Side-chain swaps in a nanobody designed against a DUF2442 protein

The target is a DUF2442 domain-containing protein from Spirochaetales.

Target sequence: MYIKDGICYAGELVPEIEVSSIKILDDGMLLVEFSTGETRLFDVTSLLGKGSAFAPLAKEENRLTAKVTHGFVSWLDGEIDIAPETLYAESFKYSKEDYA

Starting nanobody, numbered sequentially along the chain: QVQLVESGGALVQPGGSLRLSCAASGFTSRIIIMRWYRQAPGKEREWVAAIIIPDDSTTYEDSVKGRFTISRDDARNTVYLQMNSLKPEDTAVYYCAAKTISIPPDSGPIRIPKHWGQGTQVTVSS

Predicted starting complex, target first:
């Protein structure tokens, strides 16, 4: 259930997207596996434009703390996290033929 | 050989505008992200703007949001930085950087090599 423009909608919860695993790559990149079965690339430094809460991720040492907790990606022992839906929307798919 | 060549740096008045270009050549691996950085005298190099090539999504450092716009021209393999409402604190050498991706066919480690241009000077002064 959610409210939009003052109207309450009886809506089904969208099927949850969760992060299953991550692999930390060079230069702020993550390889992210989602509950959808998809594997996507994400540039952690893109979060620096989303607000000051992500400013600590400018430092590589902080980006290296990335881990999956209960389907979310977090850094700094949970001090910084991101919704899996946002991570999915901001990531991009890859394939070997795209990079061959 | 791989090259990134920045151009368009100049001396401009406060409140002025300038467009920087970054031309990429010689890349055999796919470029996935292009970024602009800047380095003011006596300061560390800082991130300014980025564009993700596959989907053209963009991000900006807070201090330049609403003033700077990153864009690209696929036909010319060129990325641009449009800088409006320039301030003296925008004075810096501006660098273009590119990330490529290398996925080895034999399950070796994925690599994200980073390449730098030589820089172009922007000076905002009366």
């Amino acid at each position: 259930m959610y409210i939009k423009d003052g109207i309450c909608y009886a809506g089904e919860l969208v099927p949850e997207i969760e992060v299953s695993s991550i692999k930390i790559l060079d230069d702020g990149m993550l390889l992210v596996e989602f509950s959808t079965g998809e594997t996507r690339l994400f540039d952690v430094t893109s979060l620096l434009g989303k607000g000051s809460a992500f400013a600590p991720l400018a430092k590589e040492e902080n980006r290296l703390t990335a881990k999956v907790t209960h389907g979310f990606v977090s850094w700094l022992d949970g001090e910084i996290d991101i919704a899996p839906e946002t991570l999915y929307a901001e990531s991009f798919k890859y394939s070997k033929e795209d990079y061959a | 050989q791989v090259q990134l060549v920045e151009s368009g740096g100049a001396l401009v008045q406060p409140g002025g505008s300038l467009r920087l270009s970054c031309a990429a050549s010689g890349f055999t691996s796919r470029i996935i992200i292009m970024r602009w950085y800047r380095q003011a005298p006596g300061k560390e190099r800082e991130w300014v703007a980025a564009i993700i090539i596959p989907d053209d999504s963009t991000t900006y450092e807070d201090s330049v949001k609403g003033r700077f716009t990153i864009s690209r021209d696929d036909a010319r393999n060129t990325v641009y930085l449009q800088m409006n409402s320039l301030k003296p604190e925008d004075t810096a050498v501006y660098y273009c950087a590119a990330k490529t991706i290398s996925i080895p066919p034999d399950s070796g480690p994925i690599r994200i090599p980073k390449h730098w241009g030589q820089g172009t000077q922007v000076t905002v002064s009366s």

All structures and binding effects described here are computed, and none is measured.

(1) Swapping D56G and P105G into the starting nanobody, the first baseline, is predicted to destabilize the complex. Neither D56 in CDR2 nor P105 in CDR3 touches the target consistently, yet the variant cannot be placed reliably. The glycines may loosen the loops, but their effects cannot be separated. Both are dropped.

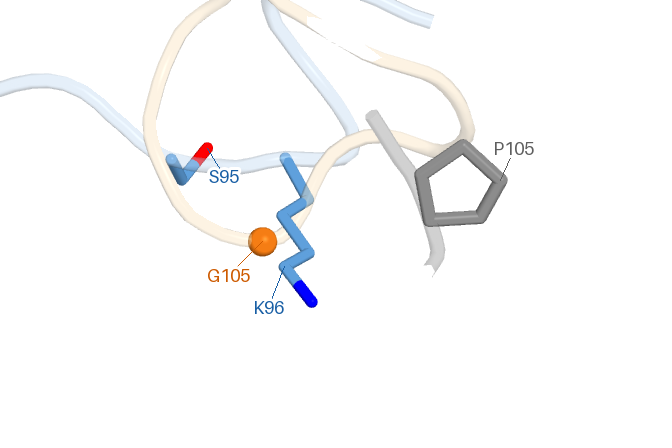
P105G is overlaid on the baseline pose near target S95 and K96, with the old side chain gray, the new orange and target residues blue. Throughout, dashed lines are the polar contacts of just the one model drawn; only those that persist from model to model count as bonds in the text.

(2) G108D, in CDR3, is predicted to destabilize the complex and is discarded. G108 has no lasting target contact, and the variant's binding mode is uncertain, so contacts offer no explanation. The loop may need a backbone shape that glycine adopts more easily.

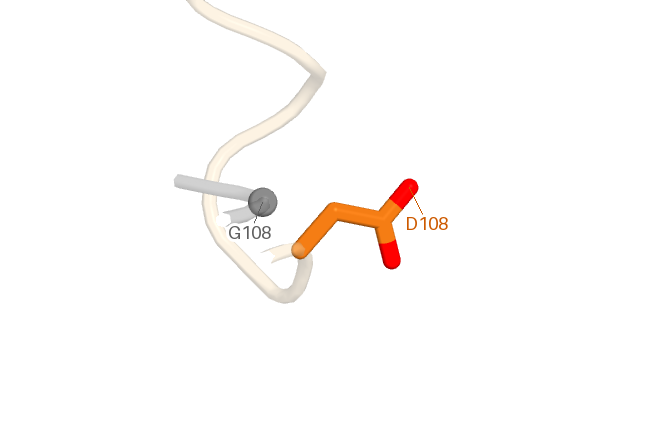
G108D is shown with no target residue near enough to draw.

(3) The CDR2 swap I52F is predicted to destabilize the complex. I52 rests against target F92, whereas the variant finds no well-defined position. The bulkier ring may not fit there despite being hydrophobic, and isoleucine stays.

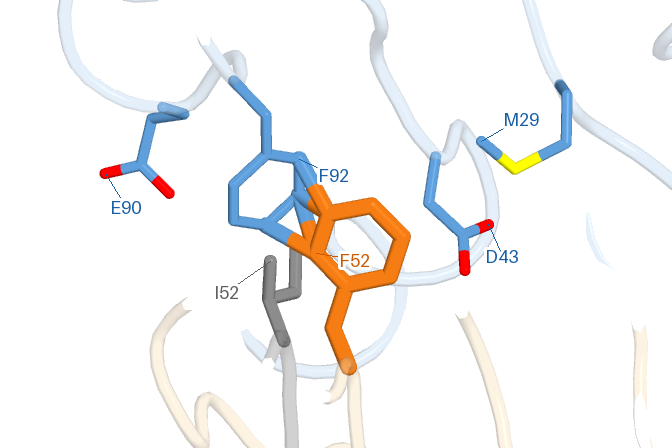
I52F is shown with target M29, D43, E90 and F92.

(4) Together, R35T and I103D are predicted to destabilize the complex. In CDR1, R35 forms a salt bridge with target D43 and a hydrogen bond to target T45, while I103 in CDR3 lies against target Y94, K96 and Y99. Disrupting either site could explain the variant's uncertain placement. Neither swap is kept.

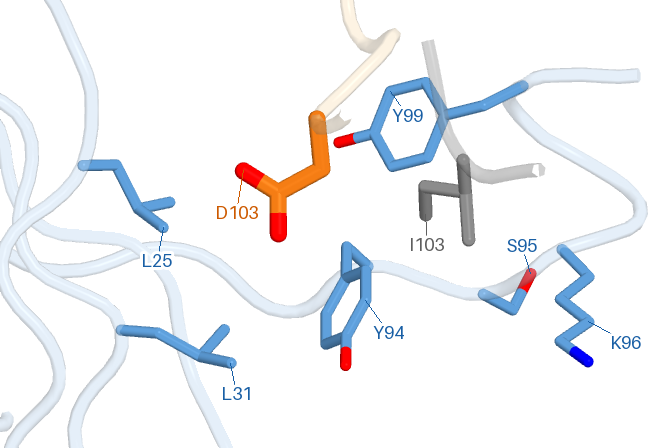
I103D is overlaid on the baseline pose near target L25, L31, Y94, S95, K96 and Y99.

(5) I103E alone is predicted to destabilize the complex and is set aside. The variant again lacks a reliable binding mode. A carboxylate is probably a poor replacement for isoleucine against the rings of target Y94 and Y99, even with positively charged target K96 nearby.

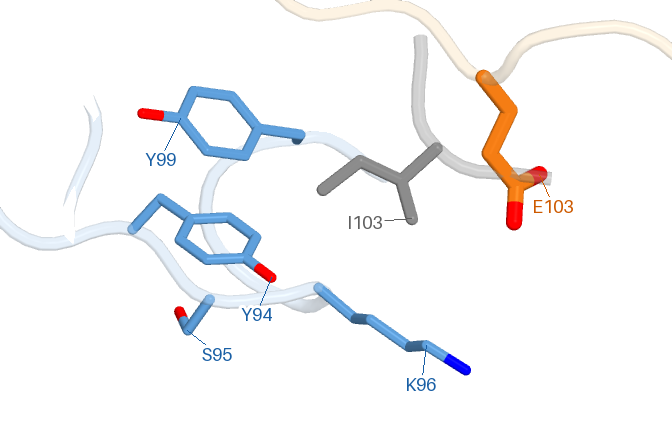
I103E is overlaid on the baseline pose near target Y94, S95, K96 and Y99.

(6) D55N, in CDR2, is predicted to stabilize the complex and enters the baseline. D55 has no persistent contact, while N55 brushes target E90, S91 and F92. Removing a negative charge near that glutamate plausibly eases repulsion. Binder W47, I101 and I110 also gain packing with target L48, Y94 and L31, respectively, although binder I32 leaves target Y99.

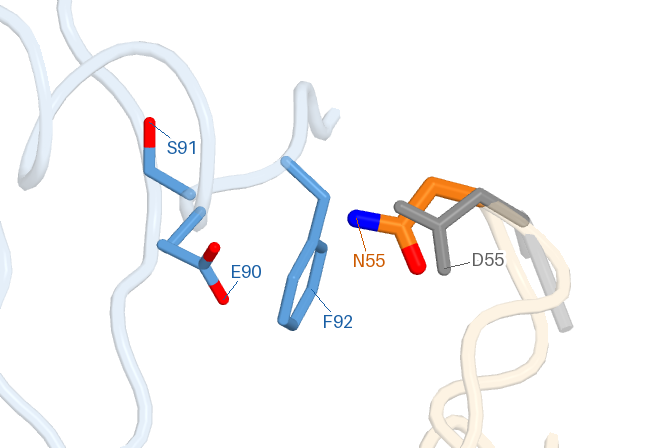
D55N is shown with target E90, S91 and F92.

(7) Repeated on the new baseline, I52F is predicted to destabilize the complex strongly and is rejected. Isoleucine's contact with target F92 again gives way to an uncertain arrangement, reinforcing the inference that the ring fits poorly.

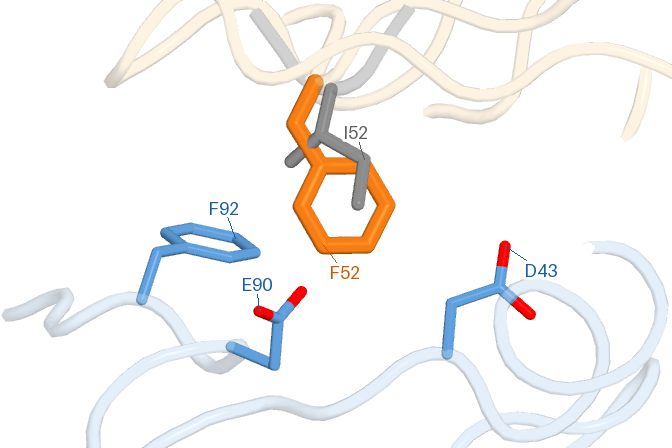
I52F is shown with target D43, E90 and F92.

(8) The CDR1 swap I32P is predicted to stabilize the complex greatly and is carried forward. Both residues lie against target F92, so the benefit may come from proline holding the loop in a suitable shape. Binder S29 now reaches target Y99, binder I33 meets target F92, and binder R35 hydrogen-bonds to the backbone of target D27. Binder K99 loses its hydrogen bond and packing with target D27 and its salt bridge to target D43.

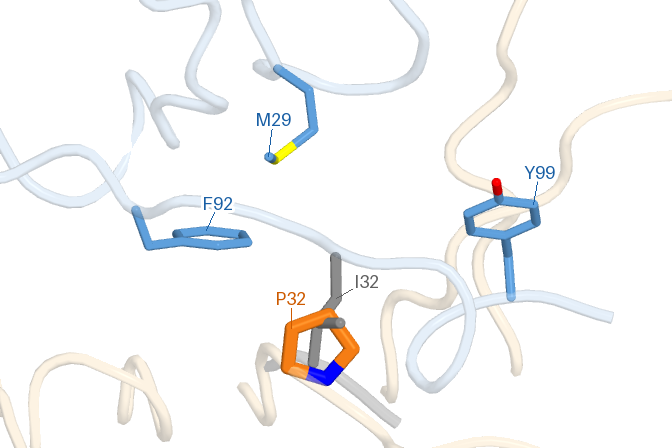
I32P is shown with target M29, F92 and Y99.

(9) With K114F in CDR3, predicted stability is essentially unchanged, and the baseline keeps lysine. Phenylalanine preserves the packing against target D27 but forfeits the salt bridge. Among other shifts, binder K99 regains its salt bridge to target D43, which may compensate.

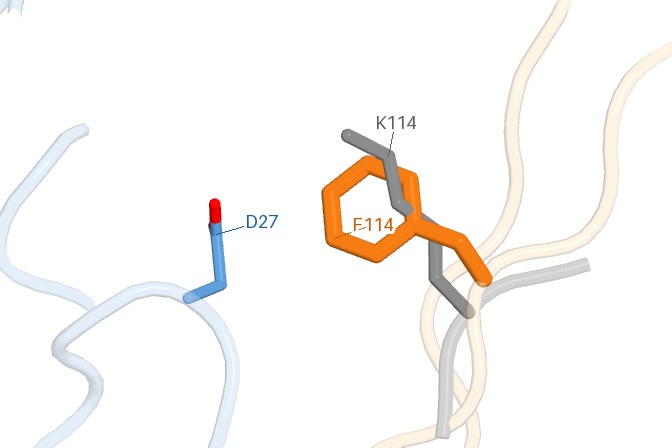
K114F is shown with target D27.

(10) P32V is predicted to destabilize the complex, so proline remains. Valine keeps the contact with target F92 and adds one with target Y99, so lost packing is no explanation. Proline's advantage over both valine and isoleucine suggests that its backbone restraint matters.

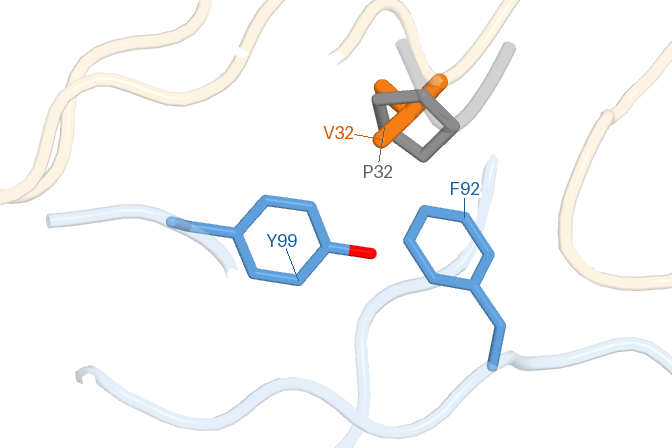
P32V is shown with target F92 and Y99.

(11) Combining P54L with R111H is predicted to destabilize the complex severely. P54 in CDR2 sits against target F92, and R111 in CDR3 forms a salt bridge with target D26. The variant cannot be positioned with confidence, perhaps because of altered loop shape, lost positive charge or both. The baseline stands.

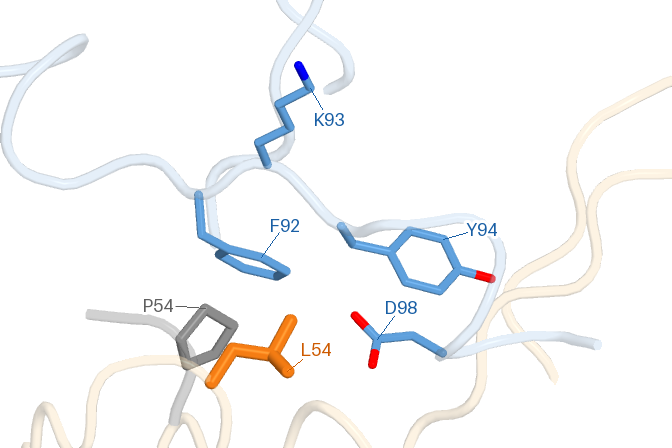
P54L is shown with target F92, K93, Y94 and D98.

(12) R35S and I112V are jointly predicted to stabilize the complex, and both are adopted. S35 gives up arginine's bonds to target D27, D43 and T45 and has no regular partner. In CDR3, V112 retains contact with target L25 and M29 and its backbone hydrogen bond to target D26, while trading packing on target L41 for D26. Binder K99 recovers its hydrogen bond to target D27, and binder R30 gains a backbone bond with target D98, though some packing elsewhere is lost. Serine may leave K99 more room at the acidic patch, but neither swap can be credited alone.

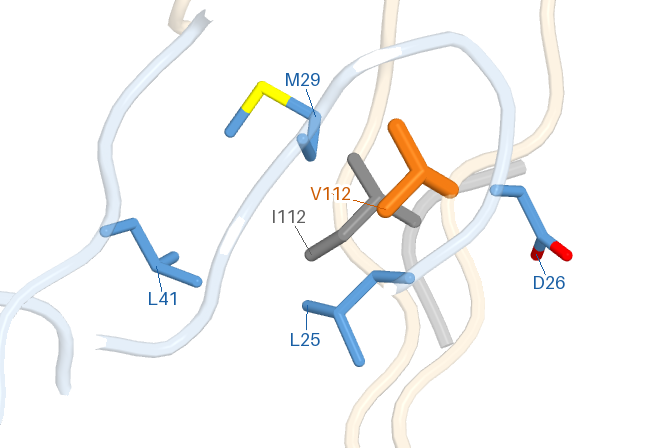
I112V is shown with target L25, D26, M29 and L41.

(13) The CDR1 pair R30H and I33H is predicted to destabilize the complex markedly and is dropped. H30 still touches target Y99 but loses arginine's salt bridge, backbone bond and packing with target D98. H33 exchanges packing against target M29, D43 and F92 for a hydrogen bond to that aspartate. The nanobody shifts, and its N55 loses hydrogen bonds to the backbone of target E90 and S91. Either swap could be responsible.

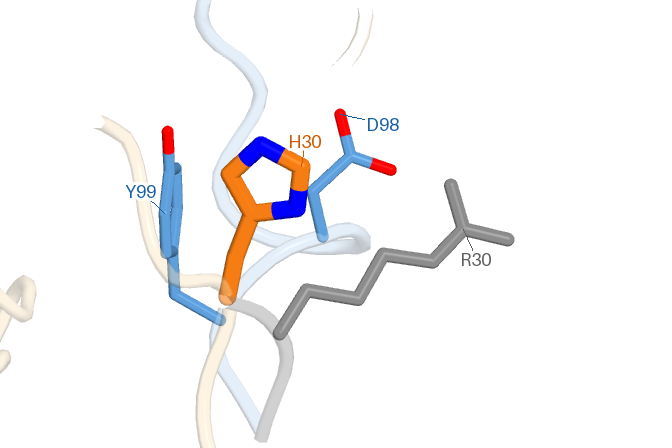
R30H is shown with target D98 and Y99.

(14) I110G, in CDR3, is predicted to destabilize the complex and is not retained. Isoleucine covers target L25, L31 and Y94, whereas glycine only grazes target K23, L25 and D26. Contacts rearrange elsewhere, but apparently do not make up for the lost hydrophobic side chain.

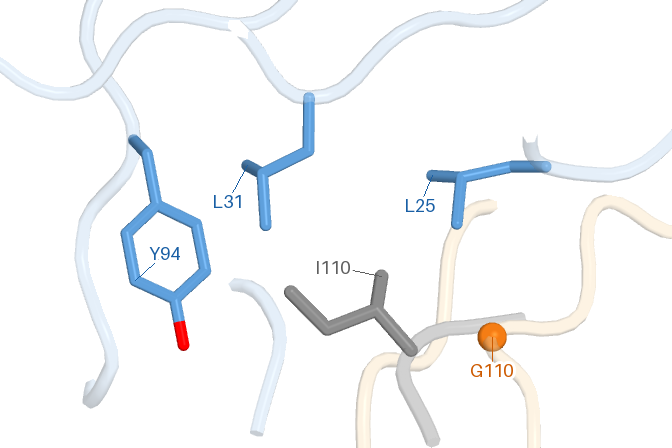
I110G is shown with target L25, L31 and Y94.

(15) I52L is predicted to destabilize the complex, leaving the baseline as it is. Leucine still meets target F92, but binder N55 loses its hydrogen bond to the backbone of target E90. Taken with I52F, this suggests that the site depends on isoleucine's shape as well as its hydrophobicity.

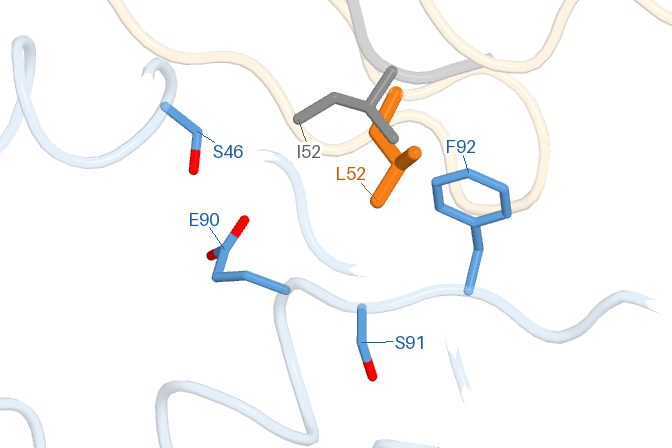
I52L is shown with target S46, E90, S91 and F92.

(16) A variant carrying N55D and R111H is predicted to destabilize the complex strongly and is discarded. D55 loses the hydrogen bonds to the backbone of target E90 and S91, which an amide can donate but a carboxylate cannot. H111 replaces the salt bridge to target D26 with a hydrogen bond, and binder R30 loses its backbone bond with target D98. Variant 6 suggests that N55D contributes, while the effect of R111H alone is unknown.

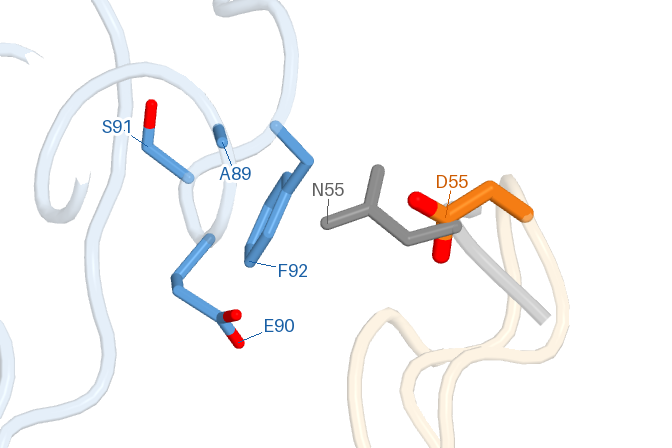
N55D is shown with target A89, E90, S91 and F92.

The best design is variant 12, carrying I32P, R35S, D55N and I112V. Relative to the start, these swaps are predicted to stabilize the complex greatly, and the interface is modelled with confidence.

Final sequence: QVQLVESGGALVQPGGSLRLSCAASGFTSRIPIMSWYRQAPGKEREWVAAIIIPNDSTTYEDSVKGRFTISRDDARNTVYLQMNSLKPEDTAVYYCAAKTISIPPDSGPIRVPKHWGQGTQVTVSS

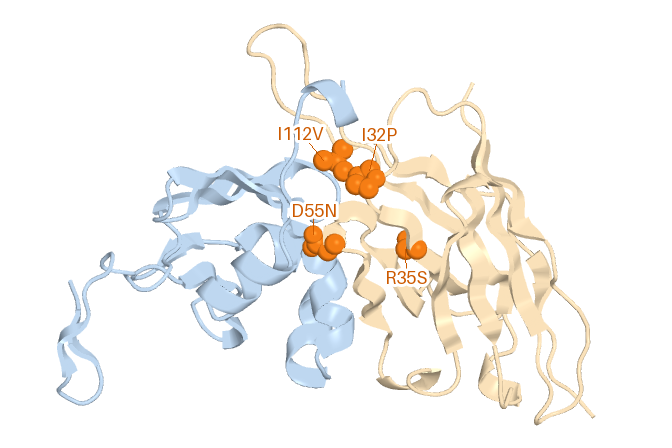
The final complex shows the target in pale blue, the binder in pale orange and side chains that differ from the start as orange spheres.

Against this target, the predictions favor well-fitted nonpolar side chains on the hydrophobic surfaces. Binder P32, I33, I52 and P54 surround target F92. Binder I101 and I103 meet target Y99, while binder I110 and V112 cover target L25. Single swaps support proline at 32 and isoleucine at 52, 103 and 110.

Near the target's acidic residues, the predictions favor neutral donors or positive charges. Binder N55 bonds to the backbone at target E90, and binder R30, K99 and R111 pair with target D98, D27/D43 and D26, respectively, although these salt bridges are not tested individually. Some ion pairs appear dispensable, since binder K114 tolerates phenylalanine and R35S is favored alongside I112V.

The predictions disfavor acidic residues at binder positions 55, 103 and 108, phenylalanine or leucine at 52, and glycine at 110. D56G with P105G, P54L with R111H, and R30H with I33H are disfavored as pairs.